The starting design was an 86-residue minibinder of three helices, and the modelling found no convincing way to seat it on its target, a phage tail assembly protein from Pseudomonadota (possibly a single domain of it).

Target sequence: MTKTSIRKFMPKKNVIETSIEGFYIRALSIAESKAIAKAHSSLTKKDLASEKVSQDLTMKLFALACDATGESFEEFETFESIESLSVEEFNAFANAIKDALVPGSADKKN

Starting binder: MEIEEEDEEELIEEVKKLFNFYQKLINEALDKAIKDAKDDSDLFKILFIIALAGGMRFILLKRYLKAHGMKDERIREILKEFSEEN

Predicted starting complex, target first:
Amino acid sequence: MTKTSIRKFMPKKNVIETSIEGFYIRALSIAESKAIAKAHSSLTKKDLASEKVSQDLTMKLFALACDATGESFEEFETFESIESLSVEEFNAFANAIKDALVPGSADKKN
Amino acid sequence: MEIEEEDEEELIEEVKKLFNFYQKLINEALDKAIKDAKDDSDLFKILFIIALAGGMRFILLKRYLKAHGMKDERIREILKEFSEEN
């Protein structure tokens, strides 16, 4: 008999709504947040000029996207699929992710 | 439908200017983010936005070069060279 999990008593869905119906963002665990914070603290301007680094970061961002049940979208599984998006589609999804992660970052301050 | 050599040099120089212009904007945004960020959460969010802009730059420039008849391997070589010059 295993001990009871605290997750039995909390909402199963661990997702954040976006402005696009049916499009959600995974809520990051504490471990995931720390890993991402550590990774971004080592980035340099030269890294951001690198296509490989830019692709890897783009993939990490789109990997947060999911449906209401937390299931990933097939279109975001590879960078090739992301590259096949129209500019309008890429911007809409990227902005939805940004707004869900950084509410108010689109304010006139930046 | 091969692109002429003289036209290719002009295209490469045009795209190089665009690549460097976007790099300058990204670098300025990074400097501002580091200066203005209050904690790692702010910096992480801003760095993801900068990375999206960087990824979009490569997608757009690749599509532009391909639309002008350049082959994929040549496009990769050119953009890799631009990246290494920064």

Nothing here was measured: the structures were predicted, and each outcome was inferred from how a model scored the interface.

The first candidate, N27D+L52I+F58Y, scored below the start. It added a negative charge to the binder's first helix and altered two hydrophobic side chains on the second. Neither sequence settled reliably on the target, so no contacts could explain the drop.

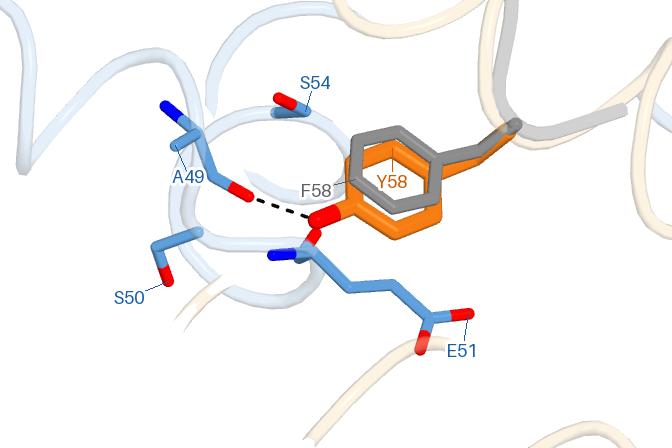
Binder replacement F58Y, with the old side chain in gray, the new one in orange, and target residues A49, S50, E51 and S54 in blue. Each close-up shows one of several predicted models, with close polar atoms joined by dashes; the text goes by what most predictions agree on, which may be fewer bonds.

Predicted affinity was also lower for I49D+I59H, which likewise lacked a clear placement. Trading two isoleucines on helix 2 for polar residues may have removed hydrophobic surface useful for docking.

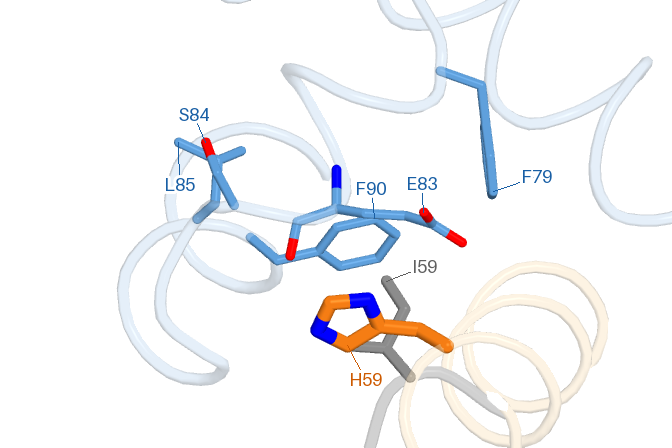
I59H with target residues F79, E83 and F90.

I50L+L52M was predicted to bind better and became the working design, the base for further replacements. The binder now had a defined position. On helix 2, M52 rested against target L61, F62, A94 and I97, while L50 only brushed target L48. A flexible methionine plausibly suited that hydrophobic patch, though the two replacements were not tested apart.

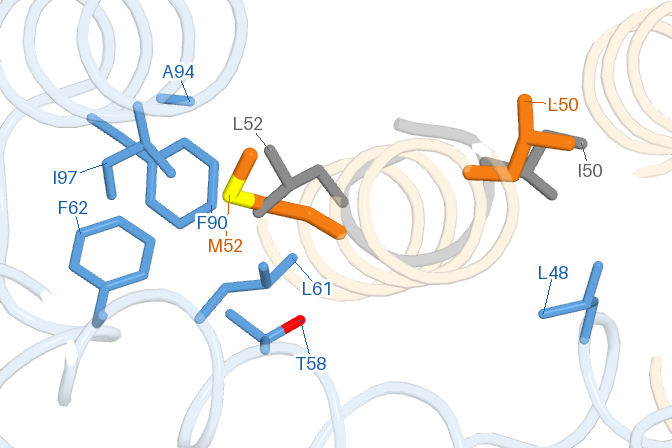
L52M and I50L with target residues L48, L61, F62, A94 and I97.

D40P+R63E scored far below the working design, and the placement became uncertain again. Binder R63 had hydrogen-bonded to the backbone of target E83 and L85, whereas D40 had merely grazed target A37. Glutamate cannot donate hydrogen bonds as arginine does, and proline may also have disturbed helix 2.

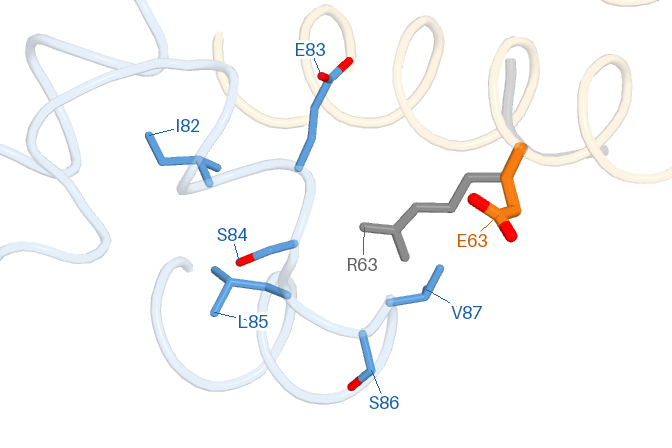
R63E beside the target stretch from I82 to V87.

F19Y+D31Y, on helix 1, was expected to reduce affinity. Binder F19 had made only faint contact with target A49, but D31 had formed a salt bridge with target K45. Removing that charge pair may be why this candidate had no dependable docking.

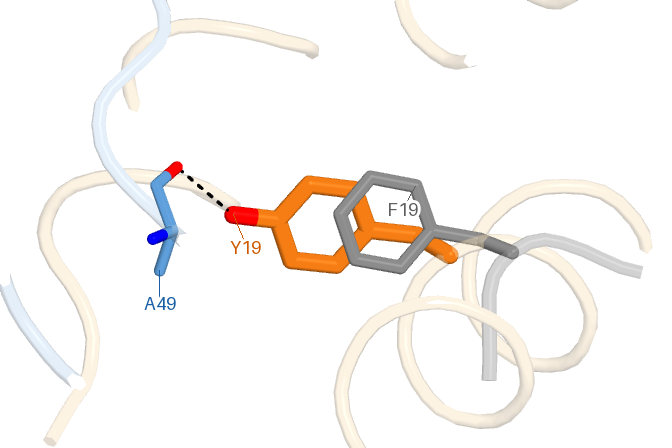
F19Y next to target A49.

With G54S+M56K, predicted affinity was higher, and both replacements were kept. Binder G54 had scarcely reached the target's own S54; the new serine hydrogen-bonded to it and to the backbone of target L48. Binder K56 still lay against target F90, as the methionine had, and turned a packing contact with target N91 into a hydrogen bond. Lysine's hydrocarbon stem and polar tip seemed well matched to these two neighbours.

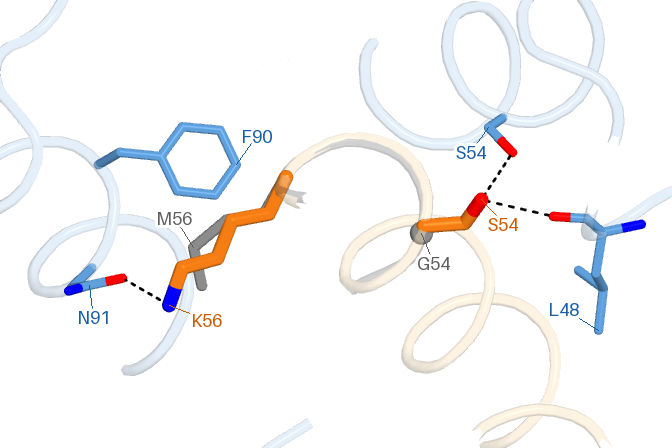
M56K and G54S with target residues L48, S54, F90 and N91.

K45R+M52F was inferior by the score and was dropped. Binder F52 added target F90 and I97 to the contacts methionine had with L61, F62 and A94. Binder R45 kept target V102 but exchanged L101 for S105, and the unchanged binder F48 left target H40 and picked up L101. This mix of gains and losses did not clearly explain the result.

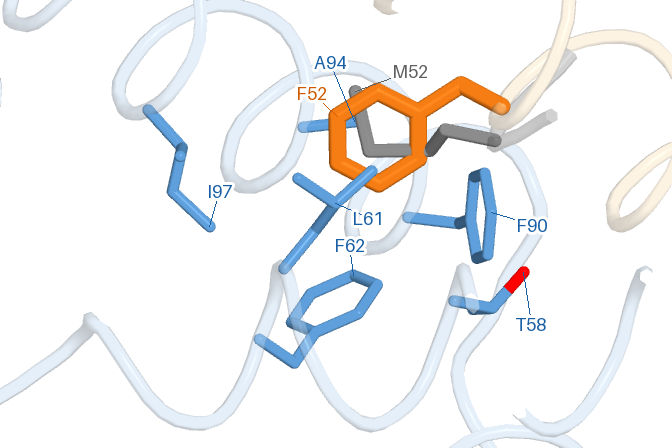
M52F among target residues L61, F62, F90, A94 and I97.

Q23M+F58H+R76K was predicted to bind far worse, and no reliable arrangement remained. Binder Q23 had hydrogen-bonded to the backbone of target K45, a role methionine could not fill, and F58 had covered target A49, S50, E51 and S54. Binder R76 on helix 3 had no consistent partner, making the other two replacements the likelier causes.

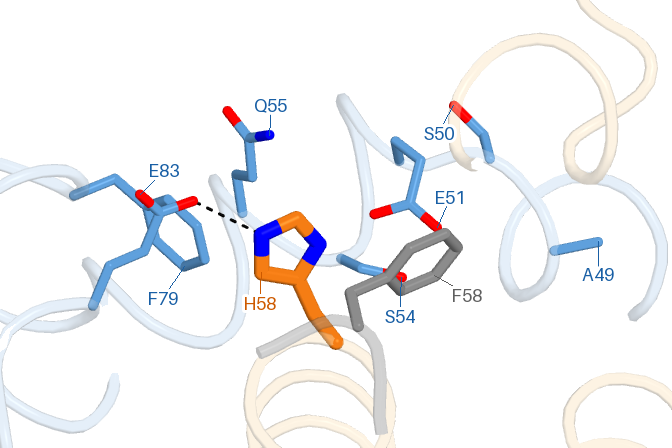
F58H with target residues A49, S50, E51 and S54.

L47K+F48I+M52F scored above the working design and took its place. Where binder L47 had made only glancing contacts, K47 hydrogen-bonded to the backbone of target H40 and S41 and leaned on H40 and L43. Binder F48 had faced target I36, H40, L57 and L61, whereas the smaller I48 met K98 and L101. Binder F52 again spread across the hydrophobic patch, and F44 gained target V102. M52F had now appeared in both a loss and a gain, suggesting that the accompanying replacements mattered; perhaps shrinking residue 48 made room for the ring one turn away.

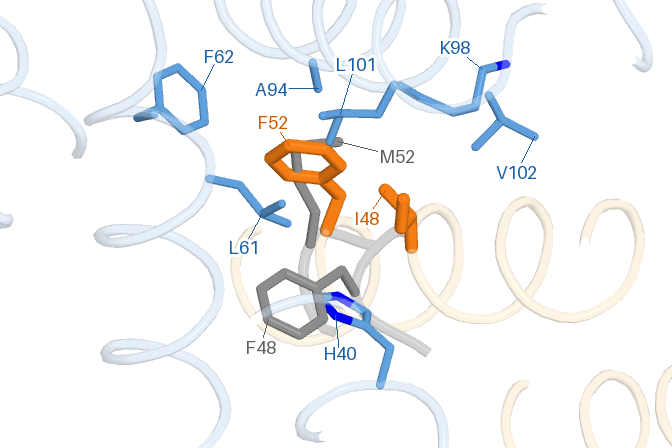
M52F and F48I with target residues H40, L61, F62, K98 and L101.

Predicted affinity was much lower for L50T+R63M. The shorter T50 nearly lost leucine's contact with target L48, and M63 gave up the backbone hydrogen bonds to target E83 and L85 without finding another partner. Losing binder R63 had again coincided with a large drop, though again alongside another replacement.

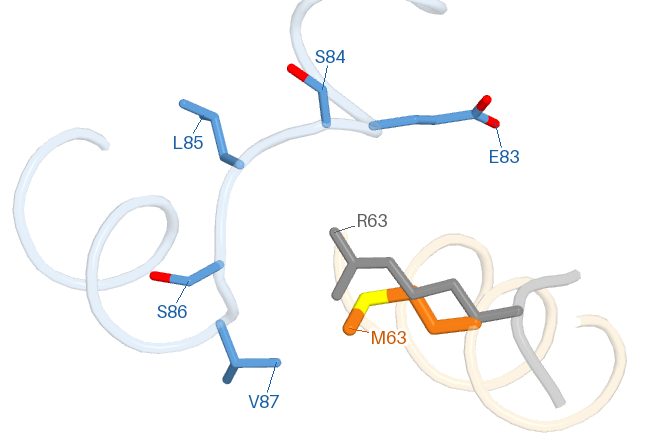
R63M beside target residues E83 to V87.

F44M+L79T scored about level with the working design and was not adopted. Binder M44 kept target I36 and A37 but lost H40 and V102, and I48 slipped off target L101. On helix 3, T79 made a hydrogen bond to target E51, which the leucine had hardly reached. The gain and the losses may have cancelled.

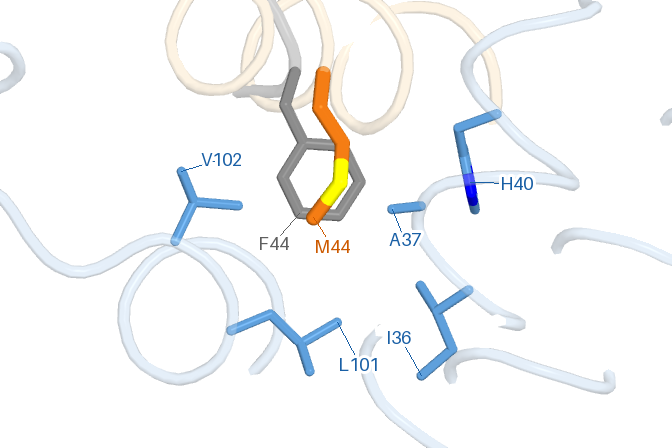
F44M with target residues I36, A37, H40 and V102.

L50Y+K80E was expected to reduce affinity sharply. Despite its size, binder Y50 only skimmed target L48, where leucine had packed. Binder Q23 lost its backbone bond to target K45, although K47 gained one to target L43. Binder position 80 stayed at the fringe of target E51, where reversing the charge could have introduced repulsion.

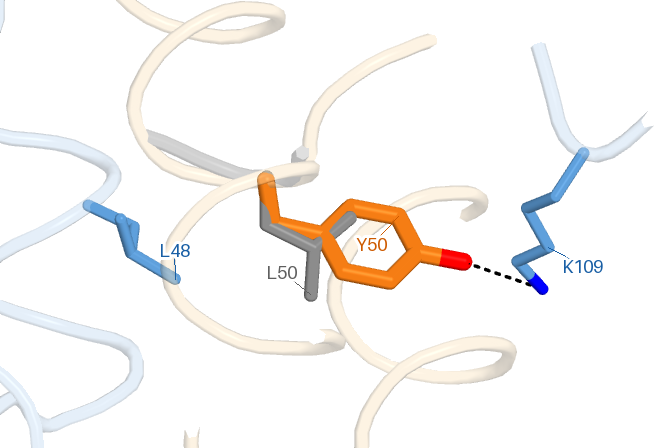
L50Y with target residues L48 and K109.

S54E+K56Y was far inferior by the score, and the binder could no longer be placed with confidence. The old residues had supplied hydrogen bonds to target L48, S54 and N91. Glutamate was perhaps too large for a site so near the target backbone, and tyrosine a poor substitute for flexible lysine.

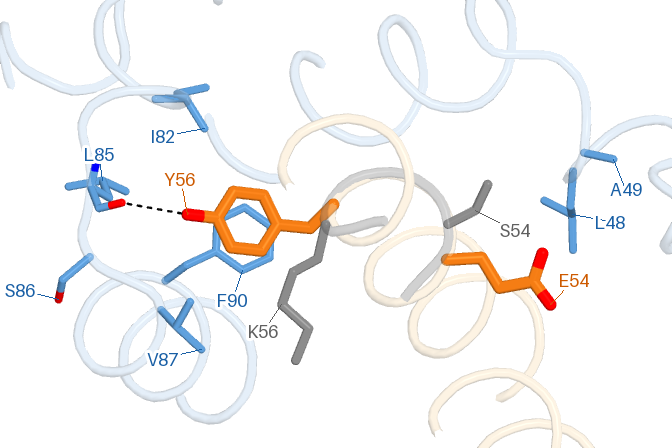
K56Y and S54E with target residues L48, A49, V87 and F90.

Q23S+A51F also scored far below the working design. Binder S23 lost the glutamine's hold on target K45 and A49, presumably for lack of reach. Binder A51 had touched only target L57; F51 added L43, L48 and V53, but its neighbour L50 lost target L48. The ring may have crowded out packing that was already useful.

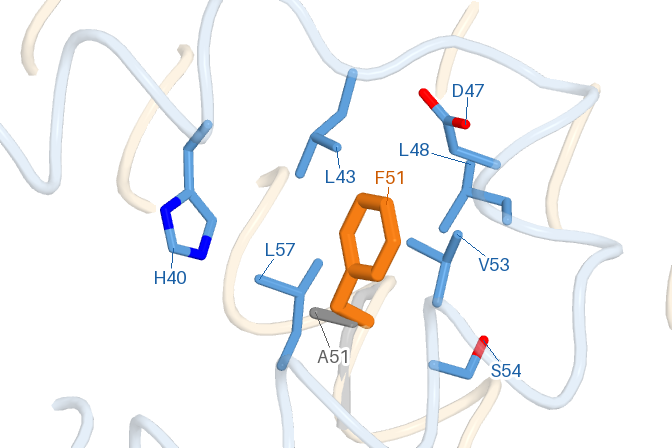
A51F among target residues L43, L48, V53 and L57.

I48Y+A51M was predicted to bind worse. Binder Y48 added target H40, L61 and a backbone hydrogen bond to K98, while M51 added target L43. Elsewhere, binder F52 lost target I97, F58 lost target S54, and K47 moved a backbone bond from target H40 to L43. The larger side chains apparently gained contacts at their neighbours' expense.

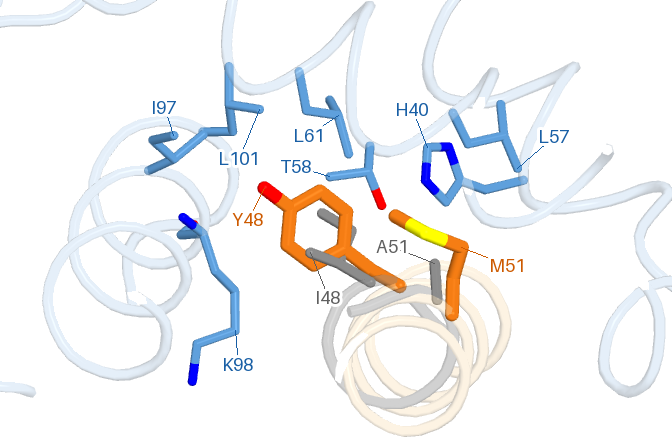
I48Y and A51M with target residues H40, L57, L61, K98 and L101.

For L30N+I59F, predicted affinity was lower. Binder L30 had sat against target T44 and K45, whereas the polar N30 made only marginal contacts. Binder F59 kept target E83 and F90 but traded F79 for V87. Contacts shifted well beyond these sites, including loss of the bond from binder Q23 to target K45, which suggested a disturbed fit.

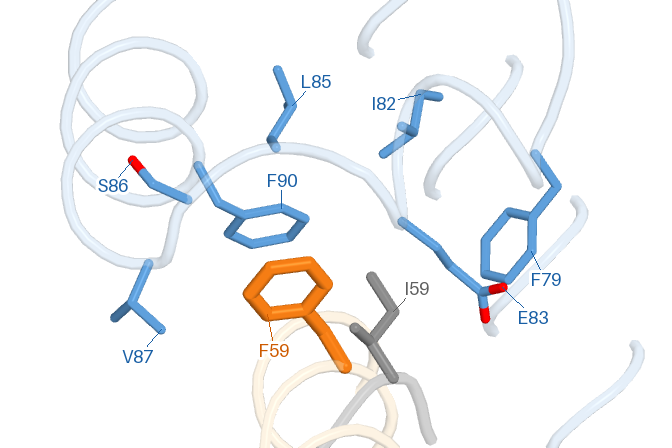
I59F with target residues F79, E83, V87 and F90.

K45R+A51V was expected to enhance affinity and was kept. Binder R45 lay against target K98 as well as V102, the lysine's partner. Binder V51 stayed on target L57, and F52 gained target T58. Valine may have filled space without the crowding suspected for phenylalanine and methionine, but neither replacement could be credited alone.

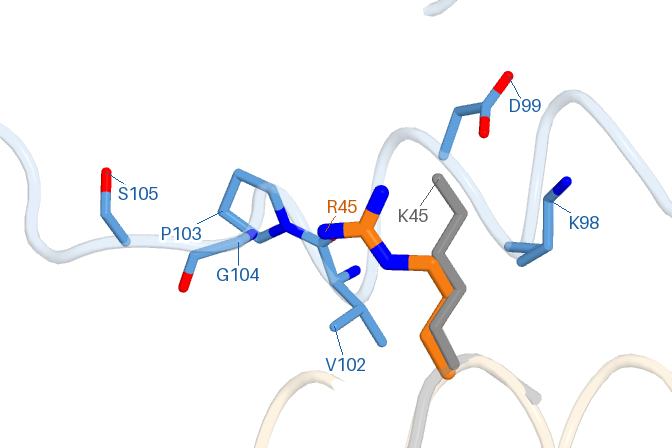
K45R with target residues K98, V102 and S105.

That candidate was the best overall. It carried K45R+L47K+F48I+I50L+A51V+L52F+G54S+M56K, scored far above the start and had a confidently predicted interface.

Final binder: MEIEEEDEEELIEEVKKLFNFYQKLINEALDKAIKDAKDDSDLFRIKIILVFASGKRFILLKRYLKAHGMKDERIREILKEFSEEN

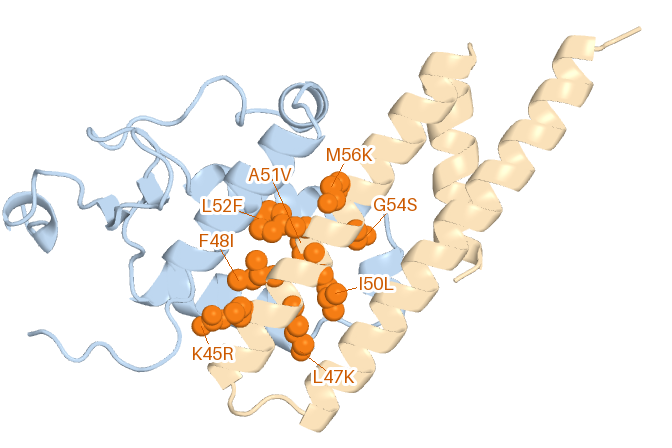
The final complex, with the target in pale blue, the binder in pale orange and side chains that differ from the start as orange spheres.

The predictions favored a binder whose second helix carried most of the interface around a hydrophobic centre. F52 occupied the patch formed by target T58, L61, F62, F90, A94 and I97. Modest aliphatic side chains surrounded it: I48 against target K98 and L101, L50 against target L48, and V51 against target L57. Farther out, binder F44, R45, F58 and I59 extended the packing.

Around that centre, they favored hydrogen-bond donors able to reach the target backbone: binder Q23 to target K45, K47 to target H40 and S41, a small S54 to target L48, and R63 to target E83 and L85. Binder K56 bonded to target N91, while salt bridges joined binder D31 to target K45 and binder K62 to target E51 and E83.

Since replacements always came in groups, the things to avoid were inferences too. On the binder, the predictions went against removing Q23, D31 or R63, putting bulky residues at 50, 51 or 54, and making L30, I49, L50, F58 or I59 more polar. Extra contacts from a larger side chain tended not to help when its neighbours lost theirs.